# Mutating a nanobody against a DUF3240 protein

The target is a DUF3240 domain-containing protein from *Noviherbaspirillum*.

Target sequence: MEHQYSHVLTLALPAALEEEVLDHLQACPEWVTGFSIAPAEGFGNGMSLPSTLEQVRGRARRRLITILMAQANIEPLLASLHAEFRSPEMAYWITPLIKFGRFA

Starting nanobody, numbered sequentially along the chain: QVKLEESGGGLVQAGGSLRLSCAASGRTFDINWSGWFRQTPGKERELVAAIGYSGDRTHYADSVKGRFTISRDNAKSTVYLQMNSLKPEDTAVYYCAAVLKGDSEAYWGPGTQVTVSS

Computed backbone of the complex, before any changes:
């Protein structure tokens, strides 16, 4: 079945929350067909620095999770994430997707 | 080509219960998920509850968790919202939505009014 992705949802979260957030996304197959994960470092007022390496560097260990989304699935997914994860260090943004394709 | 029609709305006292029904017709075999949304004047439509058709997984907004239950009867192509312990802030027009597999846009019903008096 060909998917009509229209947007990209990017989640930014502390590295410590990665496993729980991925488990949640995998439990929502009606809204999430796949995702990509990238490590990142973040800087900002109020970010926690739980490890010694983070404290030395002054930057938080983060994950960026990229999810291609059909528009109708965005609101229910965001509501489910909000219901499960109430963290001020977890954020998202949405960008339009011009085109999606596969090389096979 | 899915048509949705809500029923079961009305006036109820705080603490009471209502059950909303959403009957679907047309390409109901192709539905991926259905849900209930609500809207008050001057605010954006917000998700209340959703149910996925692969395994009947349910999701709820924080504001209704523990009080509302979404369910479906596949044989009748009908989705239900059981609303218990109703509060005045639950007053809204409730809309049923269905999203087909692979589609980007939802189909919507015309809405049903729920009014909770104090």
């Amino acid at each position: 079945m060909e998917h009509q992705y229209s947007h990209v949802l990017t989640l930014a979260l502390p590295a410590a929350l990665e496993e729980e957030v991925l488990d949640h996304l995998q439990a929502c197959p009606e809204w999430v067909t796949g995702f990509s994960i990238a490590p990142a470092e973040g800087f900002g007022n109020g970010m926690s620095l739980p490890s010694t390496l983070e404290q030395v560097r002054g930057r938080a260990r983060r994950r960026l999770i990229t999810i291609l989304m059909a528009q109708a699935n965005i609101e229910p997914l965001l509501a489910s994430l909000h219901a499960e994860f109430r963290s001020p260090e977890m954020a998202y943004w949405i960008t339009p997707l011009i085109k999606f394709g596969r090389f096979a | 080509q899915v048509k949705l029609e809500e029923s079961g709305g009305g006036l109820v006292q705080a603490g009471g219960s209502l059950r909303l029904s959403c009957a679907a017709s047309g390409r109901t075999f192709d539905i991926n998920w259905s849900g209930w949304f609500r809207q008050t004047p001057g605010k954006e439509r917000e998700l209340v509850a959703a149910i996925g058709y692969s395994g009947d997984r349910t999701h709820y907004a924080d504001s209704v968790k523990g009080r509302f239950t979404i369910s479906r009867d596949n044989a009748k192509s009908t989705v239900y919202l059981q609303m218990n312990s109703l509060k005045p802030e639950d007053t809204a027009v409730y809309y049923c939505a269905a999203v087909l597999k692979g589609d980007s846009e939802a189909y919507w019903g015309p809405g049903t009014q729920v009014t909770v008096s104090s």

All structures and outcomes here are computed by a structural model, so they are plausible but untested predictions.

## p.Gly52Lys

What does a long, charged side chain do at the binder's position 52, in CDR2? Predicted binding is weaker. The glycine only grazes the target's Glu30, and although lysine could in principle pair with that acid, the design has no reliable pose.

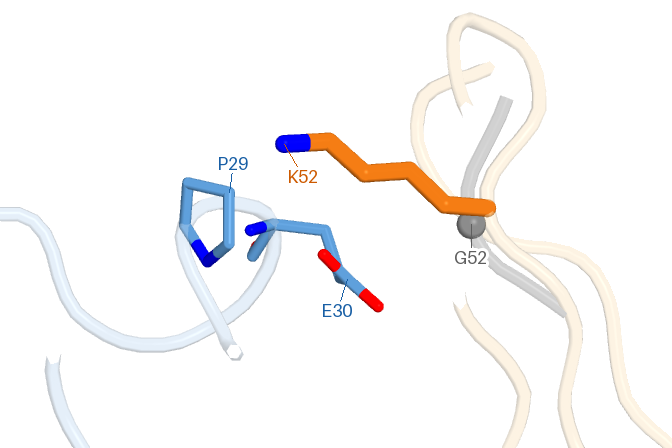
p.Gly52Lys overlaid on the parent's pose by target Pro29 and Glu30, with the old residue gray, the new orange and the target's residues blue. These views use one predicted model apiece and draw its polar contacts as dashes; the description keeps to bonds found in a majority of the models.

## p.Asn32Gly

Can the binder's CDR1 do without the side chain of Asn32? The predicted effect is negative. Asparagine rests against target Glu30 and hydrogen-bonds to its backbone. Glycine has no amide side chain for that bond, and the model cannot place the design with confidence.

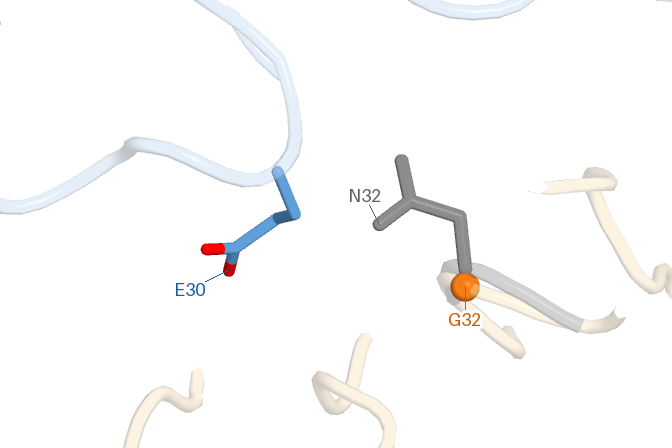
p.Asn32Gly overlaid on the parent's pose beside target Glu30.

## p.Val99Gly

What if Val99, in CDR3, is cut back to glycine? Predicted binding is stronger, and this design becomes the parent. Valine lay against target Ala72, whereas glycine makes no lasting contact. The binder's Ala106 now meets Ala72, though its Ser104 loses a hydrogen bond to the backbone of target Gln71. Removing bulk may let the loop settle differently.

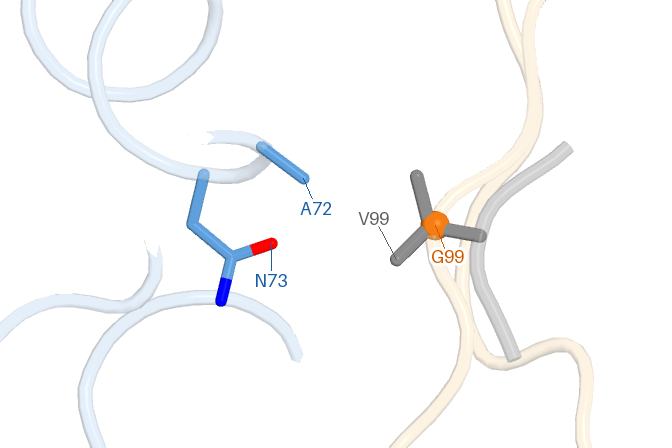
p.Val99Gly near target Ala72 and Asn73.

## p.Trp33His

Can histidine stand in for Trp33 of CDR1? The predicted effect is strongly negative. Tryptophan covers the target's Glu30, Trp31, Ala72 and Pro76 and hydrogen-bonds to its Asn73. Histidine can also donate a hydrogen bond, but its ring is probably too small for this patch, and no dependable pose emerges.

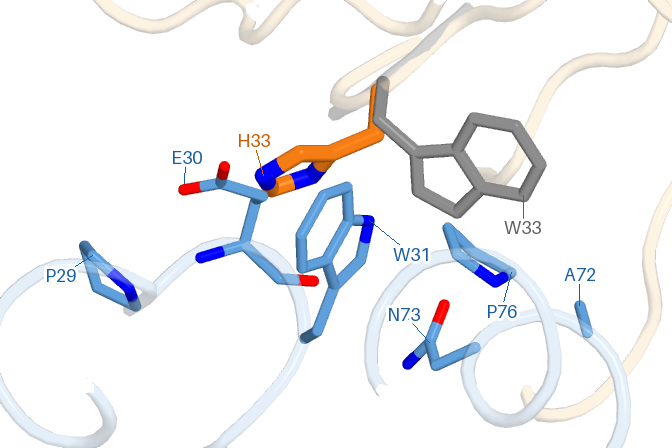
p.Trp33His overlaid on the parent's pose among target Glu30, Trp31, Ala72, Asn73 and Pro76.

## p.Lys101Ser and p.Ala106Tyr

How does CDR3 take a smaller residue at 101 and a larger one at 106? Predicted binding is much weaker, and the pose is uncertain. In the parent, Lys101 has no steady partner, while Ala106 sits on target Ala72. Tyrosine may crowd that spot, but the two mutations cannot be separated.

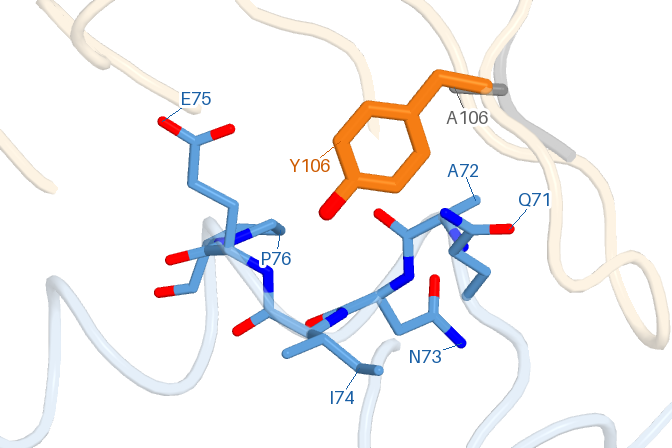
p.Ala106Tyr overlaid on the parent's pose beside target residues Gln71 to Pro76.

## p.Asn32Ala and p.Asp103Leu

What follows when polar residues in CDR1 and CDR3 turn nonpolar? The predicted effect is negative, with no trustworthy pose. Alanine cannot make Asn32's hydrogen bond to the backbone of target Glu30, and Asp103 only brushed target Gln4 and Ala70. The earlier glycine result points to position 32, though leucine may contribute.

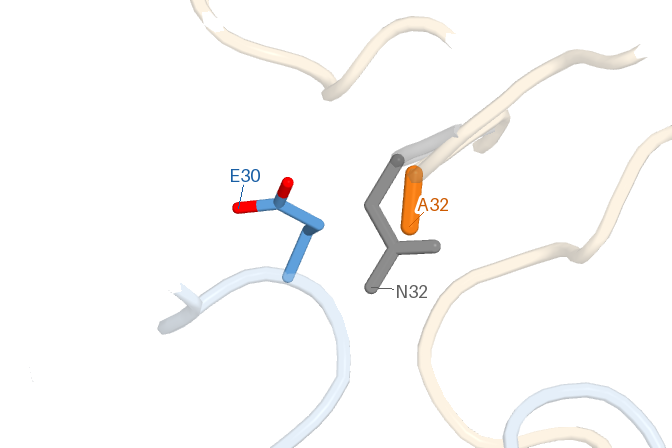
p.Asn32Ala beside target Glu30.

## p.Lys101Gln and p.Gly102Leu

How do glutamine and leucine fare side by side in CDR3? Predicted binding is far weaker, and the design finds no clear placement. Lys101 has no regular contact and Gly102 merely skims target Met1 and Gln4, so the contacts explain little. The loop may need glycine's flexibility, but neither mutation is tested alone.

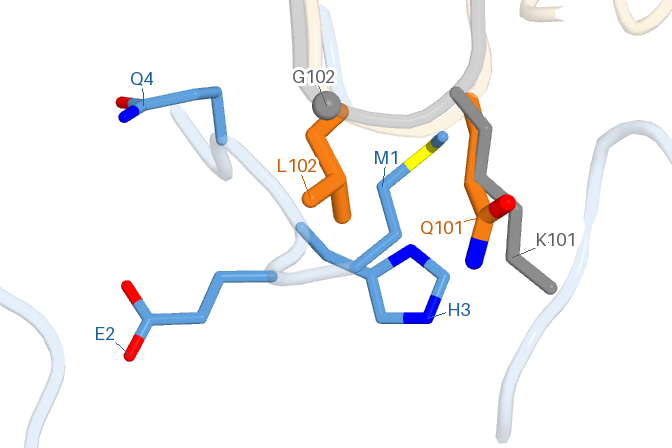
p.Lys101Gln and p.Gly102Leu overlaid on the parent's pose near target residues Met1 to Gln4.

## p.Trp33Phe

Would a purely hydrophobic ring serve at position 33? The predicted effect is strongly negative, again without a reliable pose. Phenylalanine offers less surface than tryptophan and cannot hydrogen-bond to target Asn73. Taken with histidine, this suggests that the site needs the whole indole.

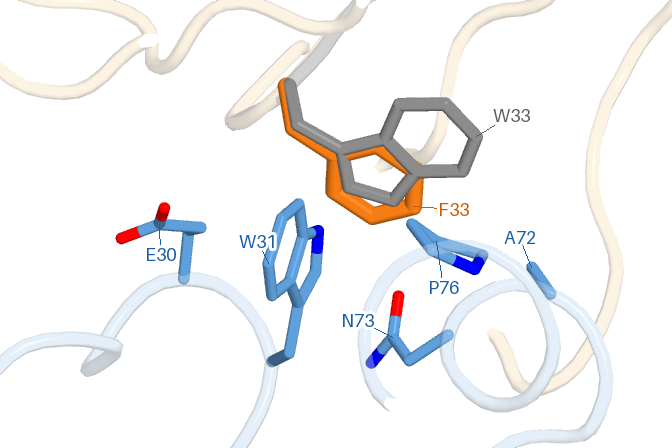
p.Trp33Phe overlaid on the parent's pose among target Glu30, Trp31, Ala72, Asn73 and Pro76.

## p.Gly52Leu

What does leucine do at position 52? Predicted binding is much stronger, and the mutation is carried forward. Where glycine hardly reached target Glu30, leucine nestles against Cys28, Glu30 and Trp31. The binder's Asn32 now leans on Glu30, and the backbones of its Tyr53 and Ser54 hydrogen-bond to that residue, although its Arg57 loses a bond to the backbone of target Ala27. Leucine seems to fill a largely nonpolar hollow, which would also explain why charged lysine suits it poorly.

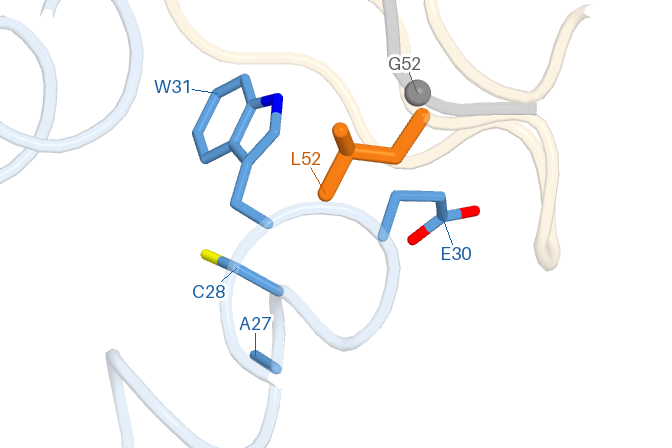
p.Gly52Leu with target Ala27, Cys28, Glu30 and Trp31.

## p.Arg57Asp

What happens when the charge at CDR2 position 57 is reversed? Predicted binding is weaker. Arginine lies against target Ala27, which the shorter aspartate scarcely reaches. Lost reach is a likely cause, though the negative charge may also matter.

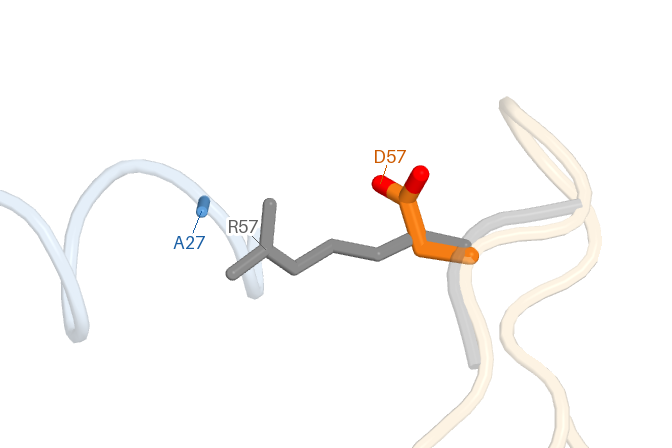
p.Arg57Asp beside target Ala27.

## p.Leu52Phe and p.Lys101Arg

What comes of an aromatic ring at 52 together with arginine at 101? The predicted effect is strongly negative. Phenylalanine adds target Pro29 to leucine's contacts, but arginine does not keep the salt bridge that Lys101 makes with target Glu2 in this parent.

The whole pose shifts. The binder's Trp33 loses its bond to target Asn73, and its Leu47 leaves target Ala79. Framework Phe37 moves from target Glu75 to Trp31 and Ala79, and framework Glu44 meets target His82. Either mutation could drive this rearrangement.

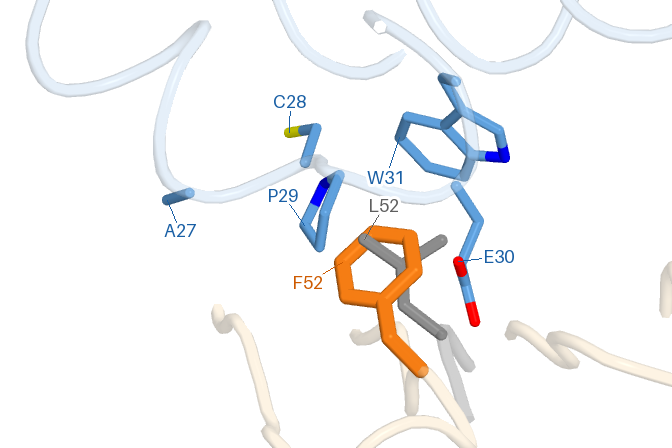
p.Leu52Phe beside target residues Ala27 to Trp31.

## p.Gly55Asn and p.Ser104Asp

How do asparagine in CDR2 and aspartate in CDR3 fare together? The predicted effect is positive, and both pass into the new parent. Asn55 lightly touches target Ala27 and Glu30, where glycine had no steady contact. Asp104 keeps serine's hydrogen bond to target Ser6 and its backbone pairing with Gln71 and Ala72, while adding contact with Gln4 and a bond to the backbone of Gln71.

The binder's Lys65 also comes close to the like-charged target Arg86. Aspartate's added contacts make it the likelier source of the gain, but no design isolates it.

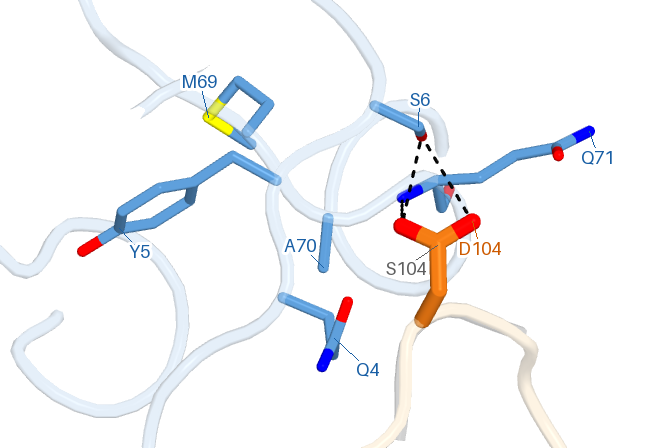
p.Ser104Asp with target Gln4, Ser6 and Gln71.

## p.Ala106Val

Is there room for valine at CDR3 position 106? Predicted binding is much weaker. Valine still touches target Ala72, and the binder's Asp104 gains contact with target Gln71. However, binder Trp33 leaves target Glu30, and framework Arg45 loses its salt bridge to target Glu75. Branching close to the backbone may push the interface out of register.

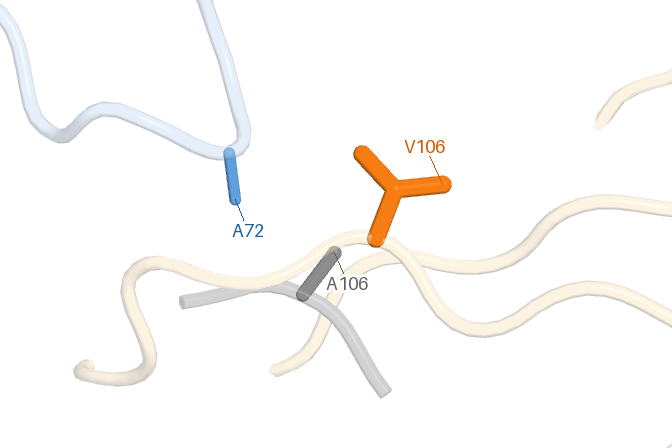
p.Ala106Val beside target Ala72.

## p.Ala106Lys

What about a long, unbranched lysine there? The predicted effect is negative. Lysine keeps the contact with target Ala72 and forms a salt bridge with target Glu75, but the binder's Arg45 loses its own bridge to that acid. One ion pair appears simply to replace another, at a site that seems to prefer a small residue.

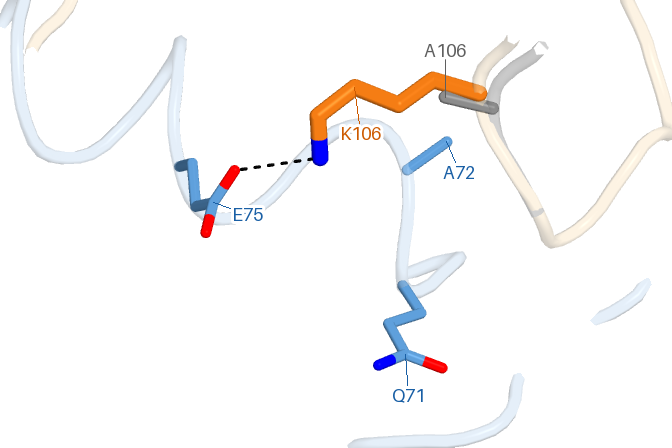
p.Ala106Lys with target Gln71, Ala72 and Glu75.

## p.Ala50Trp

How does tryptophan fare in place of Ala50, in CDR2? Predicted binding is far weaker. Alanine touches target Trp31, and tryptophan reaches both Trp31 and Ser80. The binder's His59 loses those same partners, and its Trp33 loses target Glu30, so the large ring probably displaces neighbours that already fit.

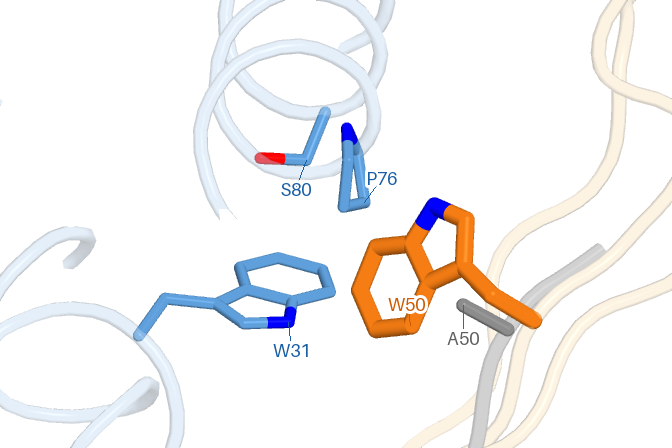
p.Ala50Trp with target Trp31, Pro76 and Ser80.

## p.Leu52Phe

What does phenylalanine at 52 do on its own? The predicted effect is strongly negative. Leucine's fit against target Cys28, Glu30 and Trp31 gives way to an uncertain pose. The rigid ring is probably too bulky for the hollow, and may account for much of the earlier loss alongside p.Lys101Arg.

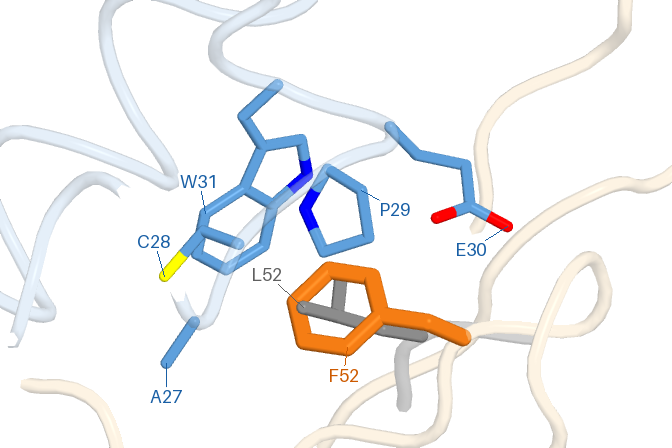
p.Leu52Phe beside target residues Ala27 to Trp31.

## p.Ser54Gly

Does the hydroxyl of Ser54, in CDR2, matter? Predicted binding is about the same, and the parent stays. Glycine drops the side-chain hydrogen bond to target Glu30 but keeps the backbone one, while binder Trp33 loses contact with Glu30. The backbone seems to be what counts here.

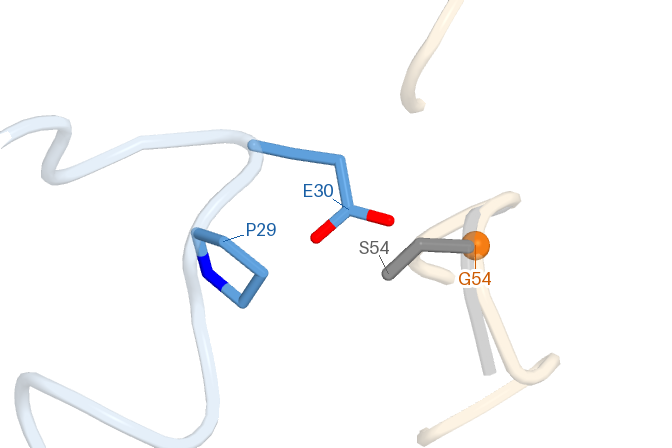
p.Ser54Gly near target Pro29 and Glu30.

## p.Asp30Phe

What does an aromatic ring do at CDR1 position 30? The predicted effect is neutral, so the mutation is not kept. Aspartate only grazes target Met1, and phenylalanine finds no steady partner. Binder Lys65 moves away from target Arg86, with no evident benefit.

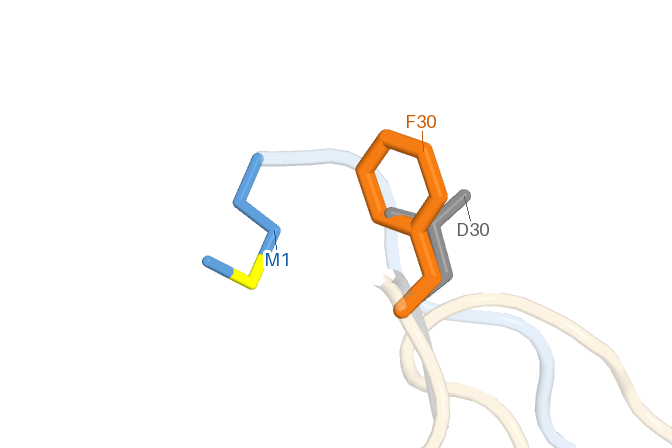
p.Asp30Phe near target Met1.

## What this target wants from a binder

The best design carries p.Gly52Leu, p.Gly55Asn, p.Val99Gly and p.Ser104Asp. Its predicted binding is much stronger than the starting nanobody's, though the modelled interface is only moderately confident.

Final sequence: QVKLEESGGGLVQAGGSLRLSCAASGRTFDINWSGWFRQTPGKERELVAAILYSNDRTHYADSVKGRFTISRDNAKSTVYLQMNSLKPEDTAVYYCAAGLKGDDEAYWGPGTQVTVSS

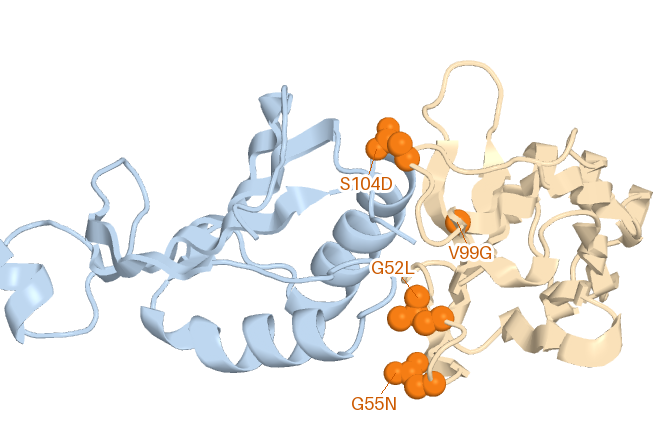
The final complex, with the target pale blue, the binder pale orange and the side chains that differ from the start as orange spheres.

The predictions favor a close fit around the target's Glu30 and Trp31. On the binder, that means tryptophan at 33, which also bonds to target Asn73, and a medium-sized aliphatic leucine at 52. Asn32, a small Ala50 and a long Arg57 support them, while positions 53 and 54 hold target Glu30 through their backbones.

In CDR3, the predictions favor glycine at 99, alanine at 106 against target Ala72, and a short polar residue at 104 that bonds to target Ser6 and pairs with the backbone of Gln71 and Ala72. Aspartate at 104 is supported only in combination with Asn55. The binder's framework also takes part, though it is untested by mutation: Phe37 and Arg45 meet target Glu75, Leu47 lies on Pro76 and Ala79, and Asp62 pairs with Arg86.

The predictions disfavor smaller rings at binder position 33, lysine or phenylalanine at 52, glycine at 32, aspartate at 57, and added bulk at 50 or 106. A new contact seems to help little when it displaces one the binder already makes.